Scientist: The target is a DUF3224 domain-containing protein from Pseudomonas.

Target sequence: MTTNKKKSDARMVGTIIVNTPSSVTFTEVNATLFNSDGNNASGGFLQGGLKAWKRGKKDDAAIFIGFPAAQAGSDMKTFQYPGDFDGPSIRWVFIDKEGKHHSVNTGTITIEFGRFFSFFKGVYSFADTEGQVVRGSFDVRYVE

Starting binder sequence: SEEEKKRIQRLPRDVIEKQIDKIEEILDKIEDAGDTSPQAKEVLKLFEFMAKAFLSFLAAVGDEESKKVAKRAKKVLKKVQKLLKEMQ

Everything said here about structures and binding comes from computation, not measurement.

The first variant of the binder is Val15Gln + Leu46Arg. Val15 rests against the target's Arg11, Asn30 and Tyr142, and Leu46 against its Phe64, Ile90 and Val93. Is this expected to increase affinity?

Colleague: No, a large decrease is expected, with no reliable bound arrangement. Putting a charged arginine among the target's hydrophobic side chains is probably costly, though the polar glutamine may contribute.

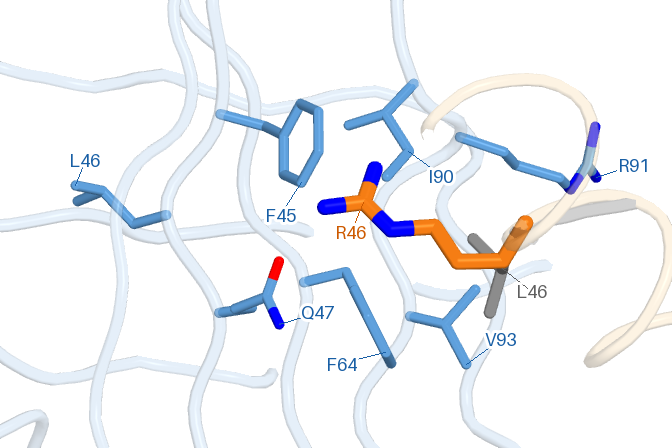
Leu46Arg, overlaid on the earlier pose near the target's Phe64, Ile90 and Val93, with the old side chain gray, the new one orange and target residues blue. Each close-up shows one of several predicted models, with close polar atoms joined by dashes; the discussion ignores those that don't recur across predictions.

Scientist: Could Leu11Phe + Gln19His give the starting design a tighter hold? Leu11 touches the target's Ala10, Tyr142 and Glu144, and Gln19 hydrogen-bonds to its Asn30.

Colleague: No, the predicted hold is far looser, and the binder's placement is uncertain. Phenylalanine may crowd the leucine's space, or histidine may miss the hydrogen bond.

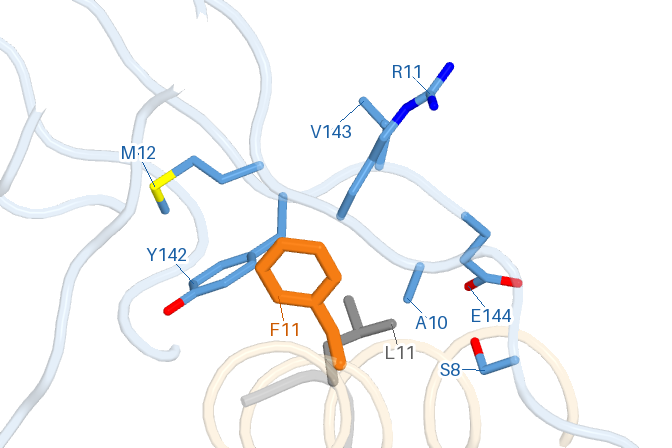
Leu11Phe, overlaid on the earlier pose beside the target's Ala10, Tyr142 and Glu144.

Scientist: Would Gln39Asp + Phe49Tyr likely compromise the hold? Gln39 touches the target's His101, and Phe49 lies among its Phe34, Phe45, Pro88, Ser89 and Ile90.

Colleague: Yes, the hold is predicted to weaken. Asp39 still meets His101, but Tyr49 keeps only Ile90. The added hydroxyl may fit poorly in this largely nonpolar patch, though the aspartate could also matter.

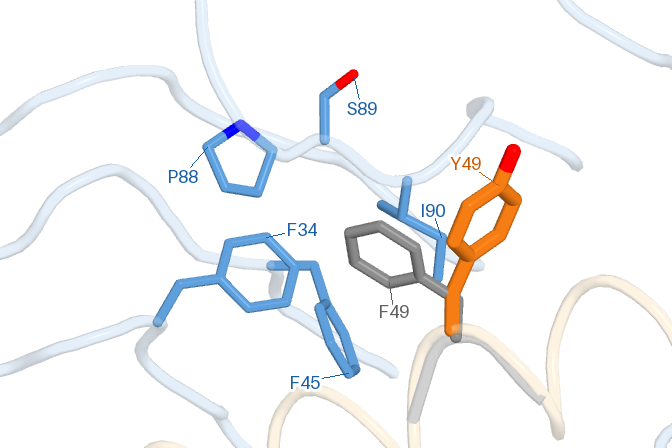
Phe49Tyr with the target's Phe34, Phe45 and Ile90.

Scientist: Met50 leans on the target's Phe45, while Phe57 only grazes its Leu33 and Ser36. After Met50Leu + Phe57Ile, does binding go down?

Colleague: Yes, predicted binding falls steeply, and no dependable complex emerges. Both replacements stay hydrophobic, so shape or reach may be at fault. Phe57's faint starting contacts explain little.

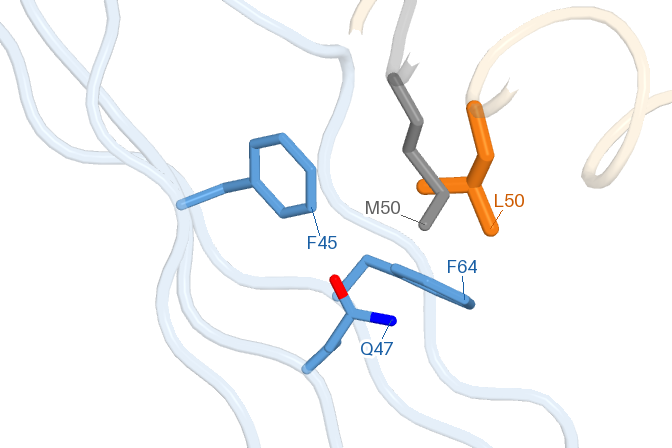
Met50Leu near the target's Phe45, Gln47 and Phe64.

Scientist: Tell me what Ala60Ser does to affinity. Ala60, on the binder's second helix, just brushes the target's Ser36.

Colleague: It raises predicted affinity greatly, and this becomes the running best. Ser60 sits against the target's Asn35 and hydrogen-bonds to the Ser36 backbone. A small hydroxyl probably helps anchor this loop through its exposed backbone.

Other bonds rearrange too. The binder's Ser56 trades the target's Asn35 for the Phe34 backbone, and the binder's Asp35 gains a bond to the target's Trp53, while bonds to the target's Asp37 and Ser103 disappear.

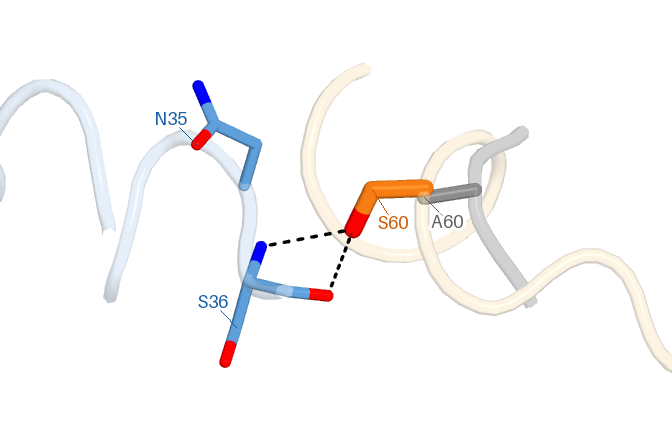
Ala60Ser beside the target's Asn35 and Ser36.

Scientist: Predict the consequence of adding Phe49Gly + Phe54Asn. Phe49 contacts the target's Phe34, Phe45, Ser89 and Ile90, and Phe54 covers its Thr32.

Colleague: Probably much weaker engagement. Gly49 hardly reaches Phe34, and Asn54 hardly reaches Thr32. Removing the rings likely leaves nonpolar surface uncovered, and glycine may also destabilize the helix.

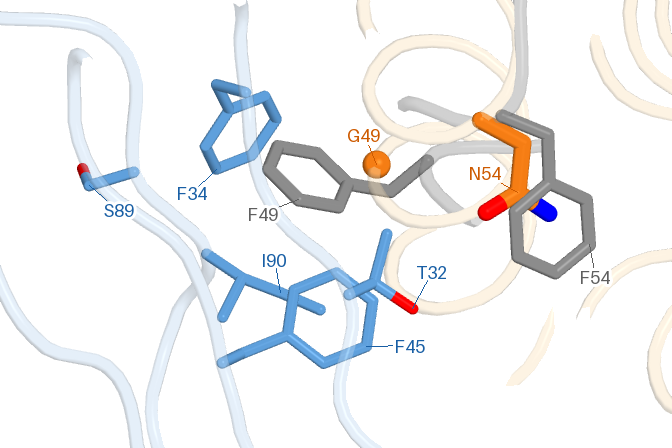
Phe49Gly + Phe54Asn with the target's Thr32, Phe34, Phe45 and Ile90.

Scientist: Is Phe47His + Phe57Ile expected to increase affinity? Phe47 skims the target's Leu50. In the running best, Phe57 lies along the target's Leu33, Asn35 and Ser36, with a backbone hydrogen bond to Phe34.

Colleague: No, a large decrease is expected, without a convincing bound position. Both variants containing Phe57Ile fare badly, which suggests a branched side chain cannot replace the flat ring, although it never appears alone.

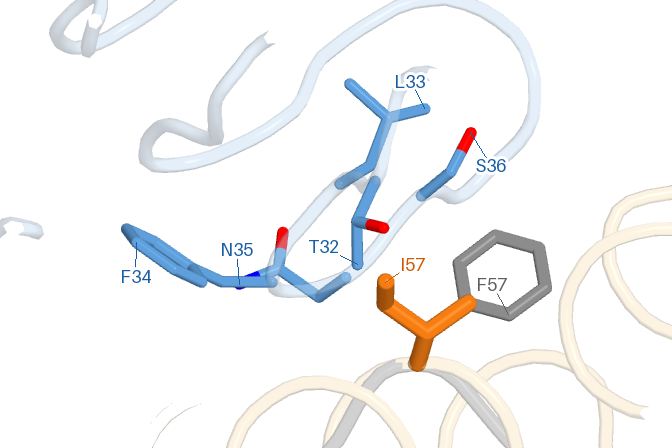
Phe57Ile, overlaid on the earlier pose along the target's Leu33 to Ser36.

Scientist: Could Phe49Leu + Phe57Trp tighten the hold? Again, Phe49 fills the target's patch around Phe45, and Phe57 lines its Leu33 to Ser36 stretch.

Colleague: No, the modelled hold is much looser, and the binder shifts. Leu49 makes only glancing contacts. Trp57 touches the target's Leu33, Ser36, Gly38 and Phe117 but loses the backbone bond to Phe34. Leucine may be too small for its site and tryptophan too large.

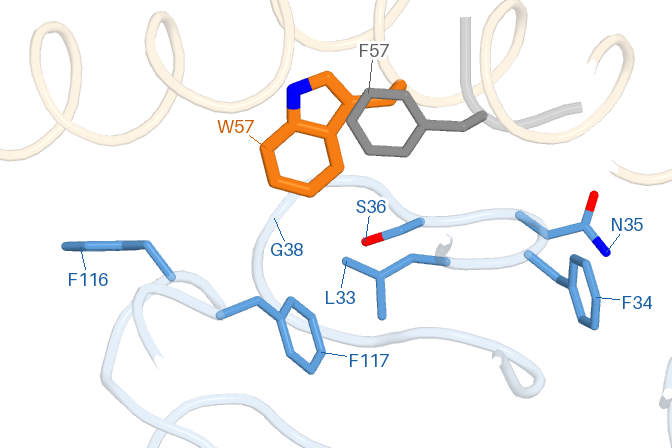
Phe57Trp among the target's Leu33, Ser36, Gly38 and Phe117.

Scientist: Would Lys18Met likely compromise the hold? Lys18, on the first helix, hydrogen-bonds to the backbone of the target's Ser8 and Ala10.

Colleague: Yes, severely, according to the prediction, which cannot place the binder with confidence. This lone substitution keeps a long side chain but removes the charged amino group, so donating hydrogen bonds to that backbone seems important.

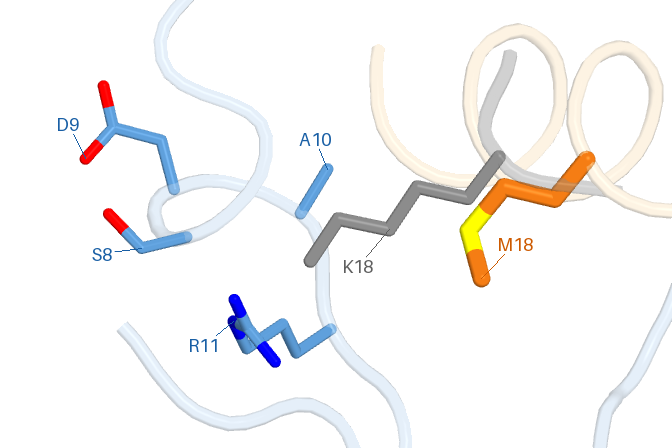
Lys18Met beside the target's Ser8 to Arg11.

Scientist: Ala53 nestles against the target's Phe34 and Phe45, and Ser56 bonds to the Phe34 backbone. Does binding drop with Ala53Trp + Ser56Asn?

Colleague: Yes, a sharp drop is predicted, with no trustworthy arrangement. Tryptophan probably needs more room than alanine leaves, and asparagine may not reproduce serine's short hydrogen bond.

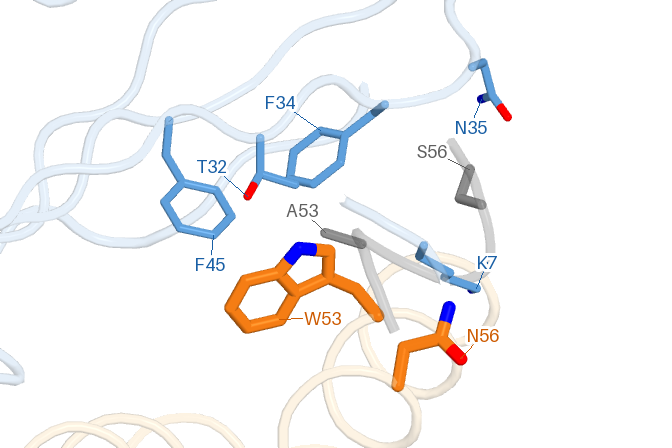
Ala53Trp + Ser56Asn near the target's Phe34, Asn35 and Phe45.

Scientist: What does Lys18Leu + Ile26Met do to affinity? Lys18 has its bonds to the target's Ser8 and Ala10, while Ile26 lightly touches its Leu50, Lys51 and Trp53.

Colleague: It lowers predicted affinity greatly and leaves the binding position unresolved. Like methionine, leucine cannot donate those hydrogen bonds. That could suffice as an explanation, so little can be concluded about Ile26Met.

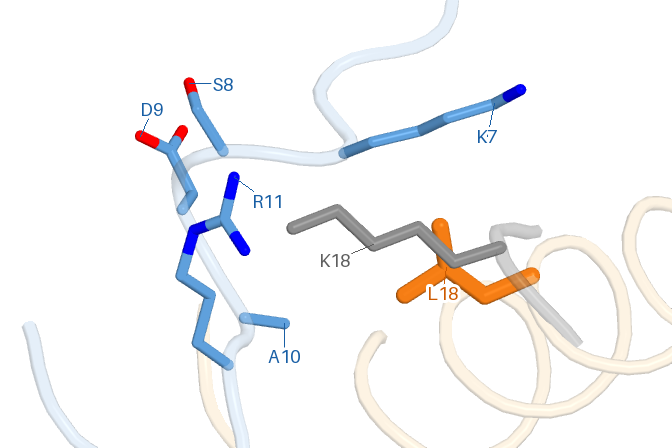
Lys18Leu beside the target's Ser8, Asp9 and Ala10.

Scientist: What is the predicted consequence of Lys5Pro? Lys5 bonds to the target's Asp37 backbone and rests on its Gly38 and Phe116.

Colleague: Probably far weaker engagement, with no settled placement. Proline lacks lysine's reach and amino group, and it may distort the first helix where it meets Phe116.

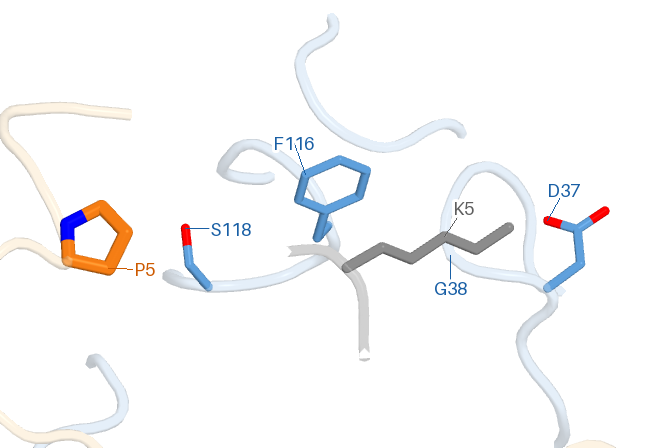
Lys5Pro, overlaid on the earlier pose near the target's Asp37, Gly38 and Phe116.

Scientist: Should we expect higher affinity from Gln19Ser + Phe49Trp? Gln19 now bonds to the target's Asn30 and Gln47, and Phe49 occupies the patch around its Phe34 and Phe45.

Colleague: No, much lower affinity is expected, and the modelled complex is unreliable. Serine is probably too short for glutamine's bonds, and tryptophan may overfill the patch. Every variant replacing Phe49 loses ground, though always with a second substitution.

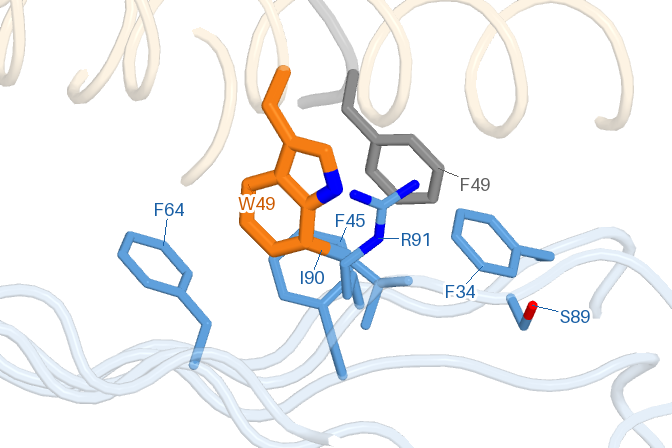
Phe49Trp near the target's Phe34, Phe45 and Ile90.

Scientist: Could Gln39Tyr + Met50Lys give a tighter hold? In the running best, Gln39 touches the target's Trp53, and Met50 touches its Phe45 and Leu50.

Colleague: Yes, a tighter hold is predicted, and both substitutions join Ala60Ser in the running best. Tyr39 lies against Trp53 and hydrogen-bonds to the target's Ala52 backbone. Lys50 bonds to the target's Gln47, which loses its bond to the binder's Gln19. Both new side chains pair a nonpolar body with a polar tip, which may suit this mixed surface, but their contributions cannot be separated.

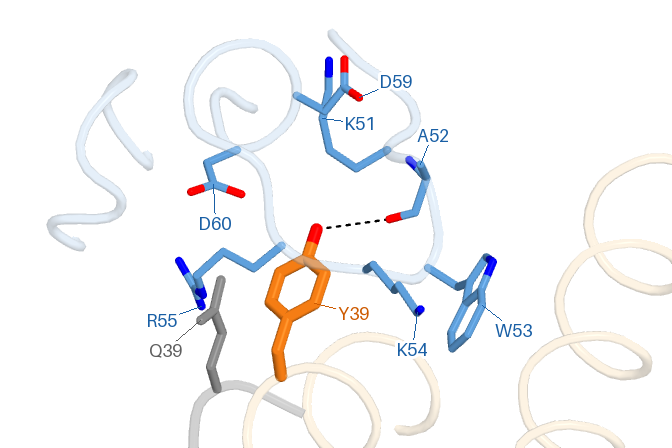
Gln39Tyr beside the target's Ala52 and Trp53.

Scientist: Would Ile8Arg + Asp35Trp likely compromise the hold? Ile8 sits on the target's Phe116 and Ser118, and Asp35, in a binder loop, touches its Trp53.

Colleague: Yes, the hold probably weakens greatly, and no credible bound position emerges. Arginine may be a poor replacement for compact hydrophobic contact with Phe116, or tryptophan may crowd the loop.

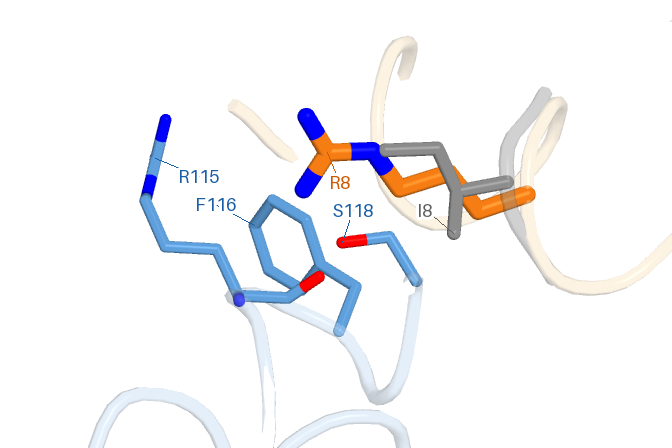
Ile8Arg, overlaid on the earlier pose near the target's Arg115, Phe116 and Ser118.

Scientist: Pro12 rests on the target's Tyr142, and Leu46 on its Phe64. After Pro12Gln + Leu46Ile, does binding go down?

Colleague: No, predicted binding goes up, and both substitutions enter the running best. Gln12 keeps Tyr142 and adds hydrogen bonds to the backbone of the target's Phe116 and Phe117. Ile46 keeps Phe64 and also reaches the target's Leu50. The gain could come from the amide's bonds, a snugger hydrophobic fit, or both.

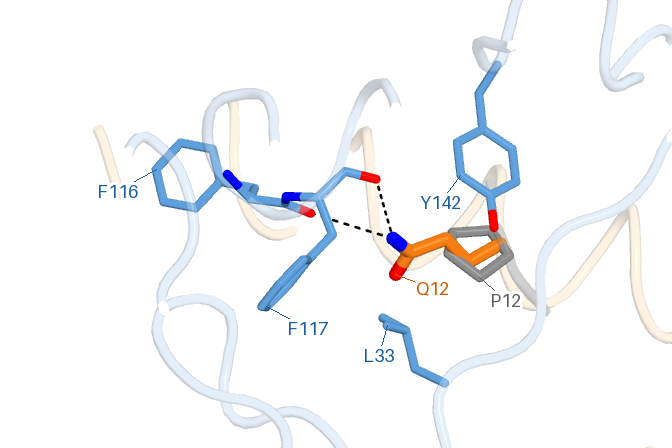
Pro12Gln with the target's Phe116, Phe117 and Tyr142.

Scientist: Tell me what Ala53Leu + Phe57Ala does to affinity. Ala53 touches the target's Phe34, while Phe57 still runs along its Leu33 to Ser36.

Colleague: It lowers predicted affinity substantially. Leu53 reaches the target's Phe34, Phe45 and Ile90, but the binder's Phe49 loses Phe34 and Phe45, and its Phe54 loses Thr32. Ala57 makes only faint contact. Leucine seems to compete with Phe49 for space, while alanine leaves the ring's site empty.

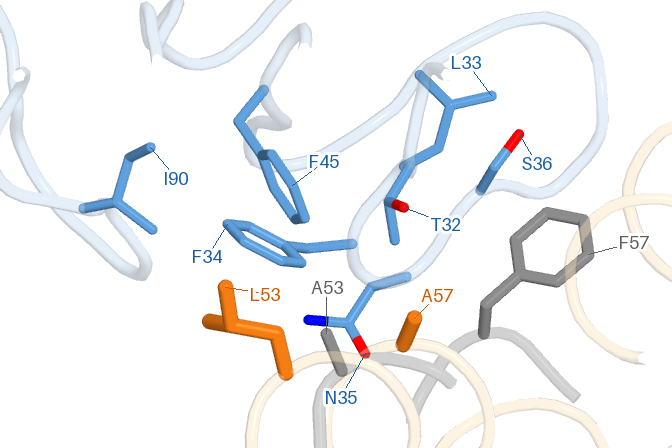
Ala53Leu + Phe57Ala with the target's Leu33, Phe34, Phe45 and Ile90.

Scientist: What consequence do you predict for Glu4Leu? Glu4 forms a salt bridge with the target's Arg115 and touches its Phe116.

Colleague: Probably little change in engagement, so the running best keeps Glu4. Leu4 retains Phe116 and gives up the salt bridge. An ion pair near the helix's end may add little because water competes for both charges.

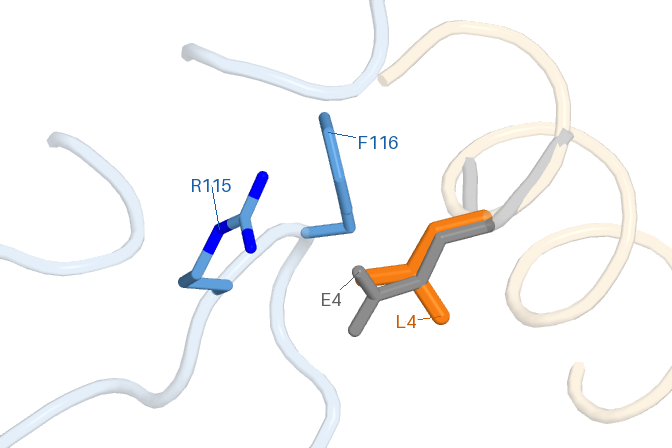
Glu4Leu beside the target's Arg115 and Phe116.

Scientist: Is Ser1Gly + Gln12Arg expected to increase affinity? Ser1 grazes the target's Arg115 and Phe116. Gln12 touches its Tyr142 and bonds to the Phe116 and Phe117 backbone.

Colleague: No, a decrease is expected. Gly1 remains marginal. Arg12 touches the target's Leu33 and bonds to Tyr142 and the Phe116 backbone, but loses Phe117. Glutamine may fit this loop better, though the contacts alone do not clearly explain the decline.

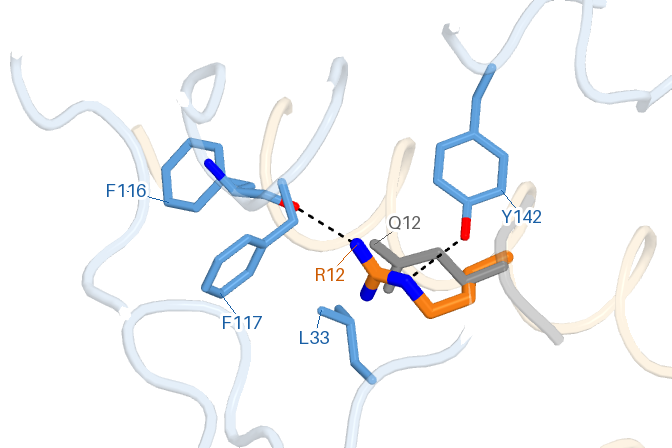
Gln12Arg with the target's Leu33, Phe116, Phe117 and Tyr142.

Scientist: Which design is best overall, and what does this target want from a binder?

Colleague: The best carries Pro12Gln + Gln39Tyr + Leu46Ile + Met50Lys + Ala60Ser. Its interface is confidently modelled, and it is predicted to bind far better than the start.

Final binder sequence: SEEEKKRIQRLQRDVIEKQIDKIEEILDKIEDAGDTSPYAKEVLKIFEFKAKAFLSFLASVGDEESKKVAKRAKKVLKKVQKLLKEMQ

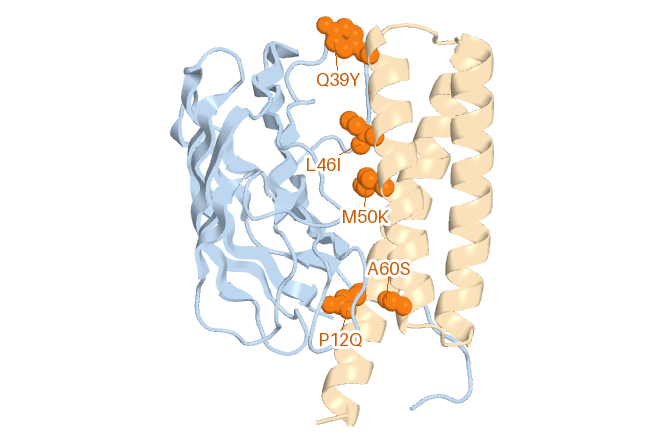
The whole final complex, with the target pale blue, the binder pale orange and the side chains that differ from the start as orange spheres.

The predictions favor a closely fitted hydrophobic center on the binder's second helix: Phe49 against the target's Phe34, Phe45 and Ile90, a small Ala53 beside it, Ile46 on the target's Phe64, and Phe57 along its Leu33 to Ser36. On the first helix, they favor keeping Ile8 on the target's Phe116, and Leu11 and Val15 on its Tyr142.

Around these, they favor polar groups that reach the target's backbone, most clearly the binder's Ser60 and Lys18, each supported by a single substitution. The binder's Gln12, Tyr39 and Lys50 add hydrogen bonds too, though their support comes from paired changes. Its Glu4 salt bridge appears dispensable.

They disfavor proline at binder position 5 and a nonpolar side chain at 18. With less certainty, since these changes came in pairs, they also disfavor arginine at 8, 12 or 46, bulk at 53, and replacing the phenylalanine at 49 or 57.